A phenylalanine on a β-strand, next to a pair of glycines, is the most distinctive residue of the site examined here on the mitochondrial ATP synthase subunit delta of Schizosaccharomyces pombe. The binder is a nanobody (VHH) of 117 residues.

Target sequence: AQAVQKNEKLVLSMALPYQTIYEKVPVTQVDIPAEDGEMGILKDHVPMIQCLKPGVISVTDESSNKSKYFISGGFAVQQPSNELSITVPEAYKLEDFSSSVANQLLEKHKAEMNSSDEGVAAEAAVRVSVLESLVRALK

Starting nanobody: QLQLVESGGGLVQAGGSLRLSCTASGSVSMMGWFRQGPGKEREFVASIYWSNGKTYYVDSVKGRFTISRDNAKNTLYLQMNSLKSEDTAVYYCAALSYSPSGYSAHWGKGTRVTVSS

All structures and outcomes are computed: a prediction of the interface, not an experiment, decides each verdict. Residues are numbered sequentially along each chain rather than by an antibody scheme. Every change is in the binder, and each mutant is compared with its parent, the best design up to that point. The first parent is the starting nanobody, which cannot be placed on the target with confidence.

The double change S29A and K54F is expected to reduce affinity. It removes a hydroxyl from the first binding loop and replaces a positive charge with an aromatic ring in the second. Neither parent nor mutant has a reliable binding mode, so contacts offer no explanation.

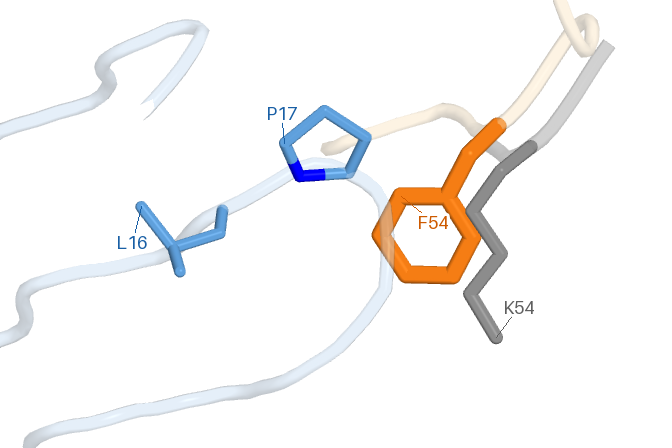
K54F is shown with target L16 and P17, with the old side chain in gray, the new one in orange and target residues in blue. These views use one predicted model apiece and draw its polar contacts as dashes; the text follows the consensus of the predictions, so the two can differ.

Combining M30L, Y49F and L96A is disfavored by the calculation. A branched side chain replaces methionine, the ring at 49 loses its hydroxyl, and position 96, at the base of the third binding loop, shrinks to a methyl group. Placement remains uncertain, and this mutant alone cannot separate the three effects.

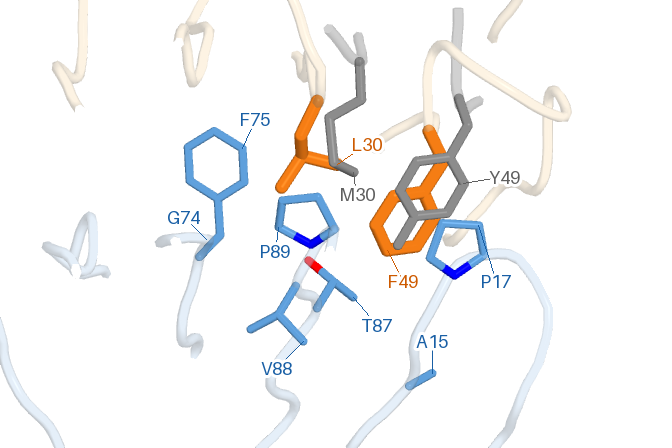
Y49F and M30L are shown with target A15, P17, F75, T87 and P89.

With N52Y and Y98H, predicted affinity is essentially unchanged. Adding a phenol to the second loop and a smaller, more polar ring to the third yields no defined interface, and the parent is kept.

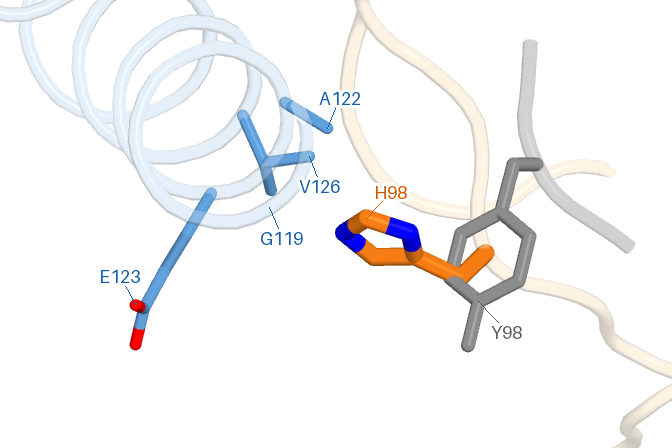
Y98H appears with target G119, A122, E123 and V126.

The mutant carrying S29Y, Y98S and S101D has lower predicted affinity. The first loop gains an aromatic ring, while the third loses one and acquires a negative charge. Without a dependable model of the complex, the cause stays open.

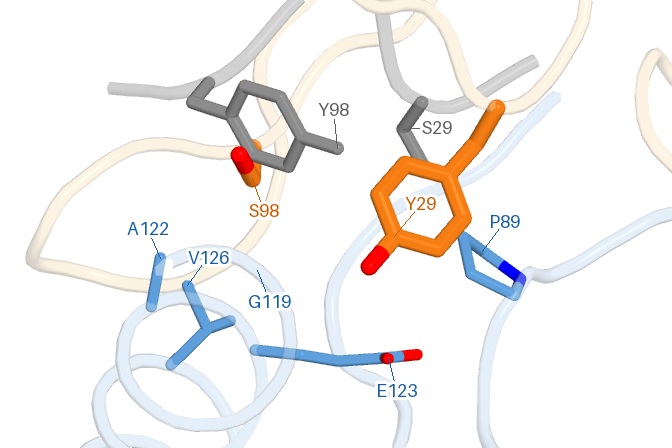
Y98S and S29Y are drawn with target P89, A122, E123 and V126.

The pair M30L and Y49F is predicted to be tolerated, although the binder still finds no settled position and the pair is not adopted. The same pair was disfavored when L96A accompanied it, which points to alanine as the liability and suggests that position 96 needs more hydrophobic bulk.

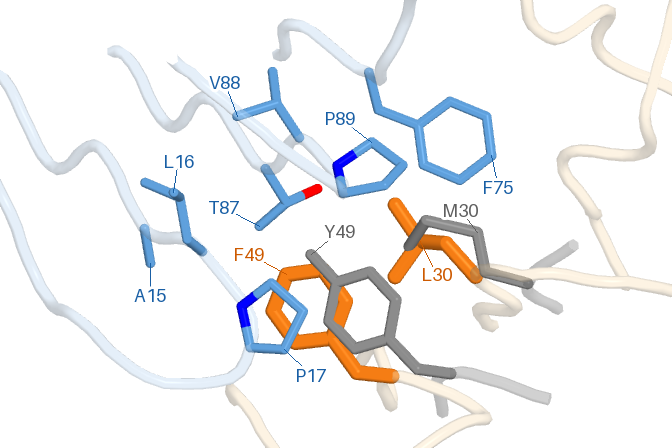
Y49F and M30L appear with target L16, P17, F75, T87 and V88.

L96V with Y98S leaves predicted affinity about where it was. Valine keeps a branched hydrocarbon at 96, which may be why it passes where alanine did not, though the accompanying changes differ. The binding mode is still unresolved, and the parent stays.

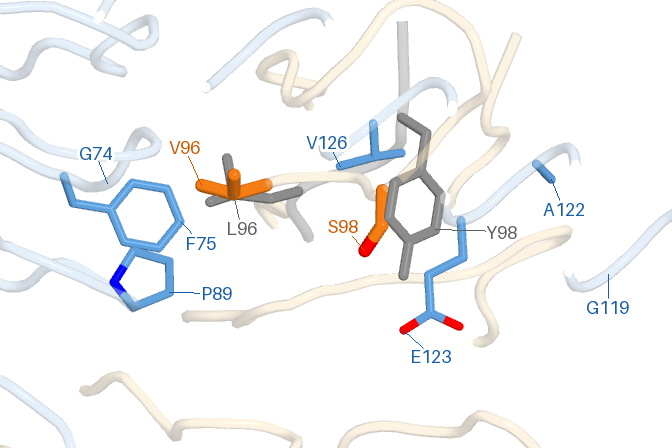
L96V and Y98S are shown with target G74, F75, P89, E123 and V126.

Together, M30G and Y49L are predicted to be damaging. Glycine removes the side chain at 30 and loosens the backbone, while leucine replaces the ring at 49. Either could cost nonpolar surface, but there are no trustworthy contacts to test that idea.

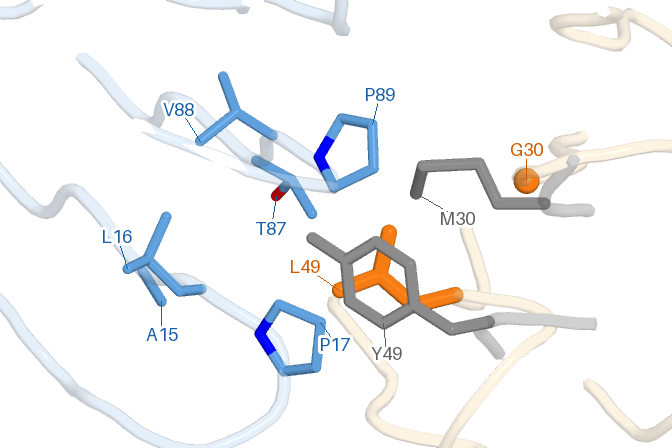
Y49L and M30G are drawn with target L16, P17, T87, V88 and P89.

The third-loop changes L96I, Y98K and Y103Q are expected to enhance affinity, and the complex now takes a defined shape. Binder I96 rests against target G74 and F75, where the lack of a glycine side chain plausibly lets a branched hydrocarbon approach the ring. Binder K98 lies along target V126 and forms a salt bridge with target E123, using both its nonpolar stem and its charged tip. Binder Q103 only grazes target P54 and S72. No single change can be credited, and all three pass into the new parent.

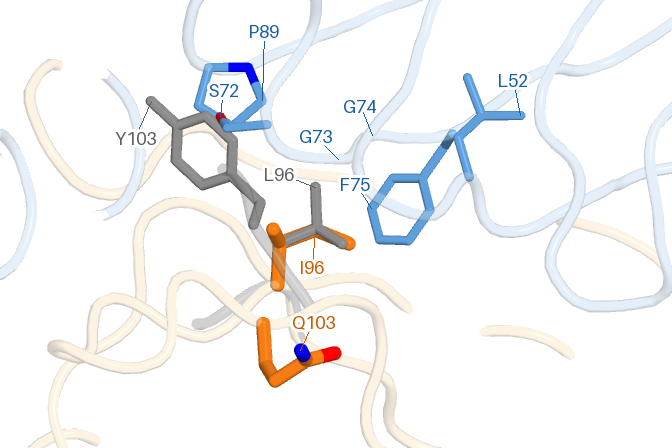
Y103Q and L96I are shown with target L52, S72, G74 and F75, with the parent superimposed on the mutant.

On this parent, Y56L is predicted to be tolerated. The tyrosine packed against target T87, which leucine scarcely reaches. Binder Y49 loses its hydrogen bond and packing with target V88, but binder M30 picks up that residue, binder P100 meets target S129, and binder S104 bonds to the backbone of target L52. These shifts may offset one another, and Y56 is retained.

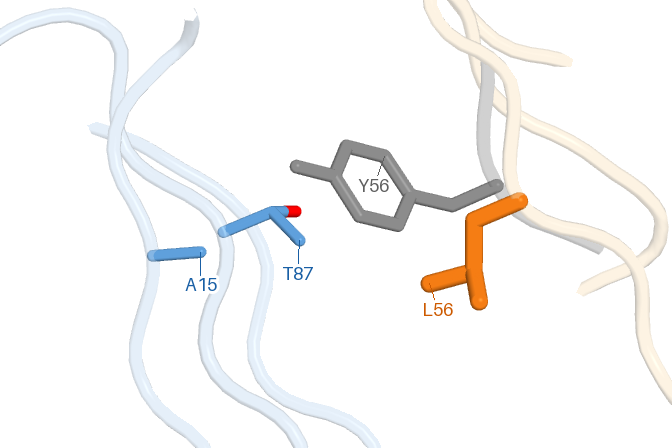
Y56L appears with target A15 and T87.

Y49M combined with S101K is predicted to destabilize the complex. Binder Y49 formed hydrogen bonds to the backbone of target A15 and V88 and packed against target L16, P17 and V88. Methionine keeps those packing partners and adds target T87, but offers neither a ring nor the hydrogen bonds, and binder M30 loses target P89. Position 101 only brushes target S129 as serine or lysine, so Y49M is the likelier cause, though it is not isolated here.

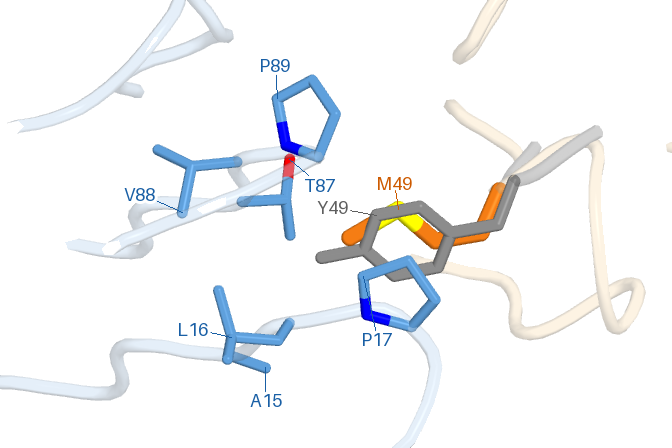
Y49M is drawn with target A15, L16, P17, T87 and V88.

Predicted affinity is far lower with N52W, Y56N and K98N, and the binder can no longer be placed reliably. In the parent, N52 bonds to the backbone of target P17 and lies against target Y18, binder Y56 covers target T87, and binder K98 pairs with target E123. Disturbing three contact points at once probably explains the size of the loss, but their shares are unknown.

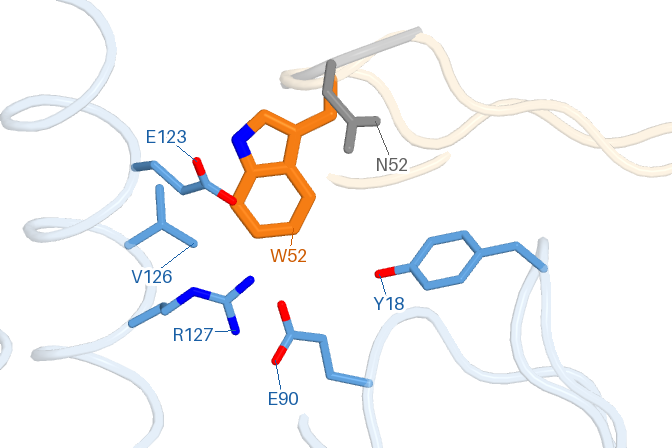
N52W is shown with target Y18, E90, E123 and V126, with the parent superimposed on the mutant.

Y56N alone probably lowers predicted affinity. Asparagine makes only slight contact with target T87, binder S47 and A94 come away from target F75, and binder Y49 stops packing against target V88. Leucine was tolerated with equally little contact, so polarity at 56 or the loosening around target F75 may matter more. The much larger loss in the preceding mutant seems to require N52W, K98N or both.

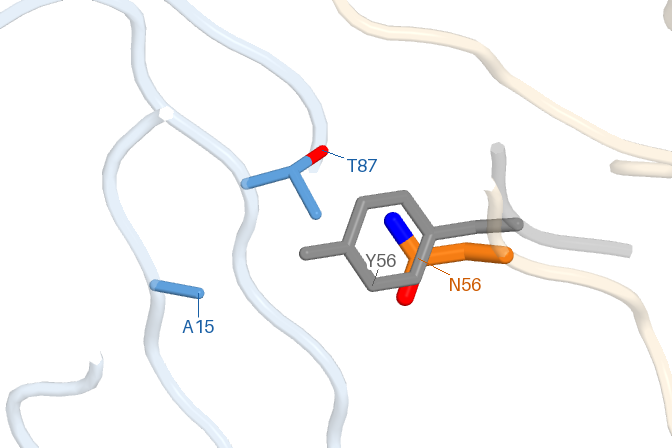
Y56N appears with target A15 and T87.

The calculation is indifferent to S101D. Aspartate, like serine, sits at the margin of target S129, where a charge can presumably remain in solvent. Packing is gained at target Y18, C51 and V88, while binder P100 leaves target A125 and binder A105 leaves target C51. The change is not carried forward.

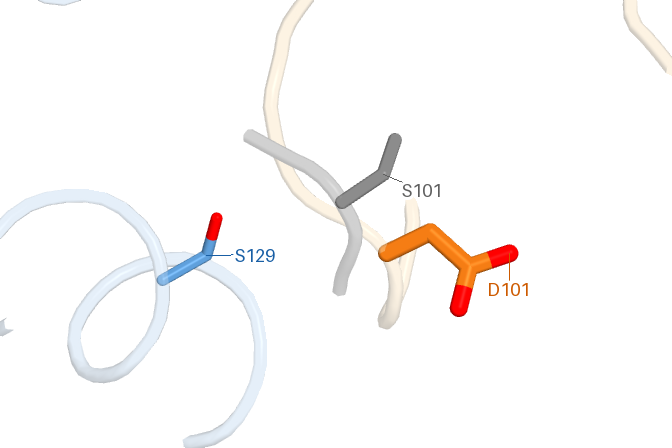
S101D is drawn with target S129.

Q103V is predicted to be damaging, and the binding mode becomes uncertain. The glutamine's faint contacts with target P54 and S72 do not account for this. One possibility is that a nonpolar, β-branched residue alters the conformation of the third loop.

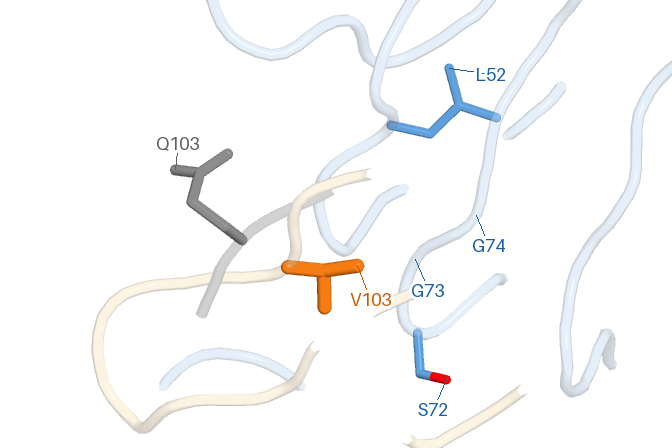
Q103V is shown with target L52, S72, G73 and G74, with the parent superimposed on the mutant.

M30T with Y56P is strongly disfavored by the calculation, leaving no well-defined complex. Binder M30 had spanned target F75, T87 and P89, and binder Y56 had also met target T87. Threonine may be too short and polar for that patch, and proline may distort the backbone at 56. Either could be responsible.

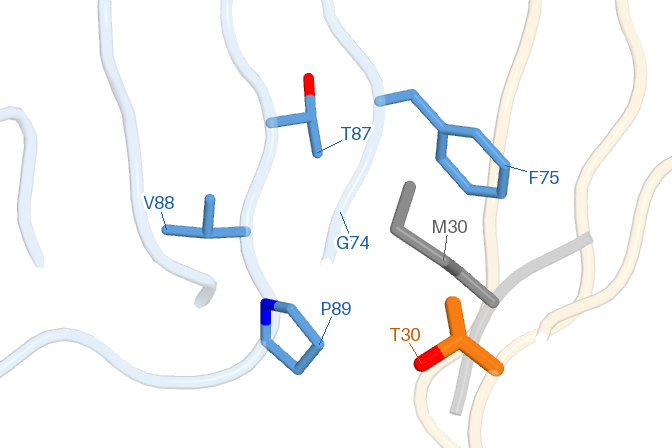
M30T appears with target G74, F75, T87, V88 and P89.

S29D is predicted to stabilize the complex. Aspartate lies against target P89 just as serine did, and the gains appear elsewhere. Binder M30 reaches target V88, binder K98 forms a salt bridge with target E90, and binder S104 bonds to the backbone of target L52. The benefit therefore seems indirect, perhaps through the positioning of the loops. This mutant becomes the parent.

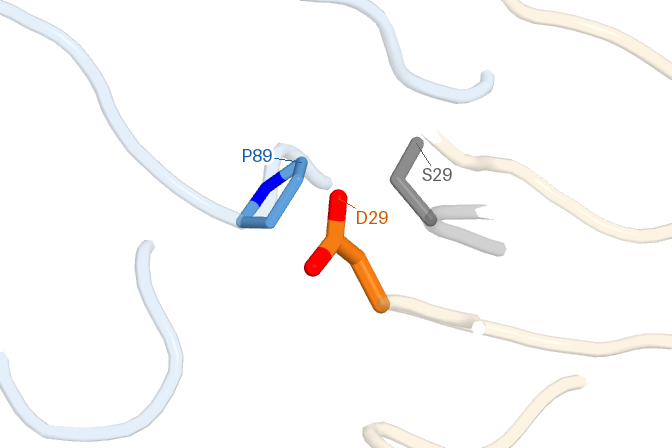
S29D is drawn with target P89.

A105R is expected to reduce affinity. Alanine touched only target C51, whereas arginine packs against target E35, C51 and K53, forms a salt bridge with that glutamate and bonds to the backbone of target L52. Elsewhere, however, binder S47 loses target F75, binder I96 loses target G73, and the backbone of binder G102 gives up a hydrogen bond to target S129. Binder D59 also comes near the like charge of target E83. Despite added packing at target A15 and P17, the long side chain appears to shift the binder at the expense of central contacts.

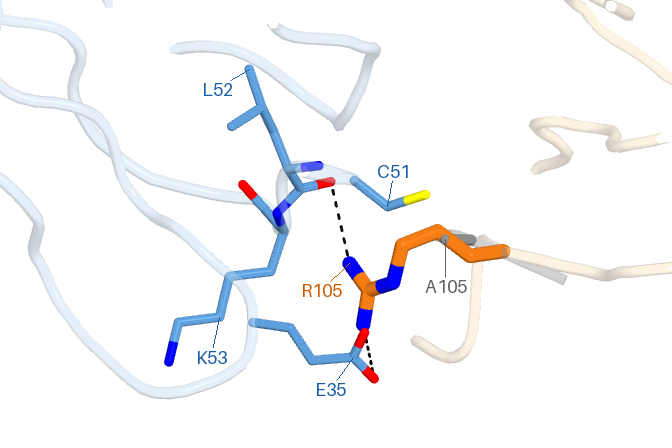
A105R is shown with target E35, C51, L52 and K53.

Made alone, Y49M gives much lower predicted affinity, and the binder's position is no longer dependable. The tyrosine had packed against target L16, P17 and V88 and bonded to the backbone of target A15 and V88. The loss can now be assigned to position 49, although methionine removes ring and hydroxyl together and so does not reveal which matters.

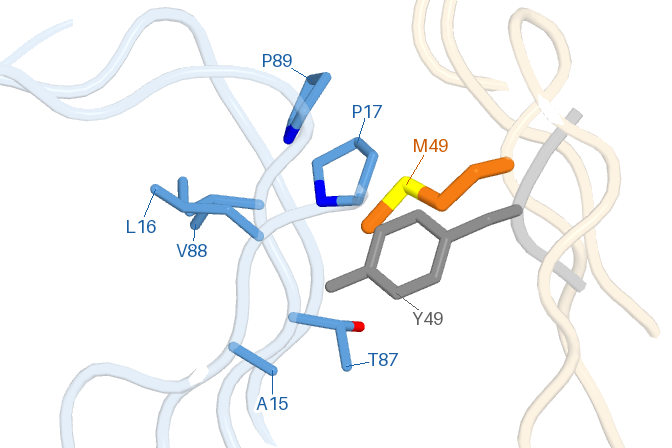
Y49M appears with target A15, L16, P17, V88 and P89.

Introduced into the current parent, M30L and Y49F are favored by the calculation, and both are kept. Binder L30 retains target F75, T87 and P89 and exchanges target V88 for G74. Binder F49 gives up both hydrogen bonds but still packs against target L16, P17 and V88, and adds target T87. Elsewhere, binder N52 gains packing with target P17, and binder F44 loses target I49. The contrast with Y49M suggests that the ring matters more than the hydroxyl, though neither change is isolated. The pair was neutral in the starting nanobody, so its benefit appears to depend on the changes adopted since.

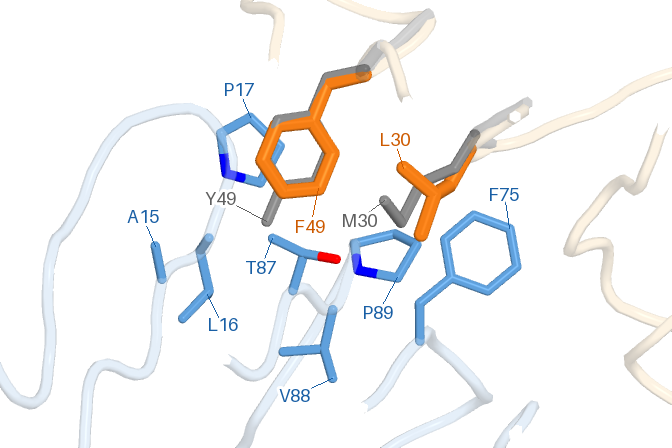
Y49F and M30L are drawn with target L16, P17, F75, T87, V88 and P89.

The best design overall carries S29D, M30L, Y49F, L96I, Y98K and Y103Q. Its predicted affinity is far higher than that of the starting nanobody, and its interface is modelled with moderate confidence.

Final nanobody: QLQLVESGGGLVQAGGSLRLSCTASGSVDLMGWFRQGPGKEREFVASIFWSNGKTYYVDSVKGRFTISRDNAKNTLYLQMNSLKSEDTAVYYCAAISKSPSGQSAHWGKGTRVTVSS

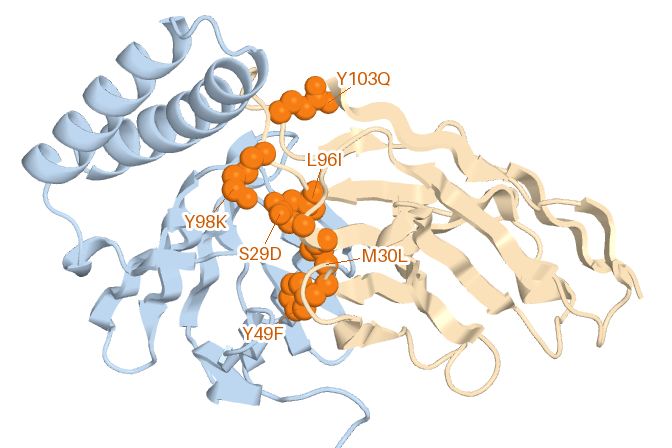
The final complex is shown with the target in pale blue, the binder in pale orange and the side chains that differ from the start as orange spheres.

The predictions favor a binder that surrounds target F75 with close, largely nonpolar packing. Medium-sized aliphatic side chains at binder positions 30 and 96 cover that ring and the adjacent glycines, supported by binder F34, S47 and A94. Binder position 49 calls for an aromatic ring against target L16, P17 and V88, with the hydroxyl apparently dispensable. Nearby, binder N52 bonds to the backbone of target P17, and position 56 accepts tyrosine or leucine.

In the third loop, the favored arrangement has lysine at 98, lying against target V126 and V130 and pairing with target E90, together with glutamine at 103 and a small residue at 105 beside target C51. Aspartate is preferred to serine at binder position 29, while 101 accepts either. The calculations weigh against methionine at 49, valine at 103, arginine at 105 and probably asparagine at 56. On evidence from combined changes, they also discourage alanine at 96, glycine or threonine at 30, and proline at 56. Extra polar contacts at the rim are not expected to help if they loosen the packing around target F75.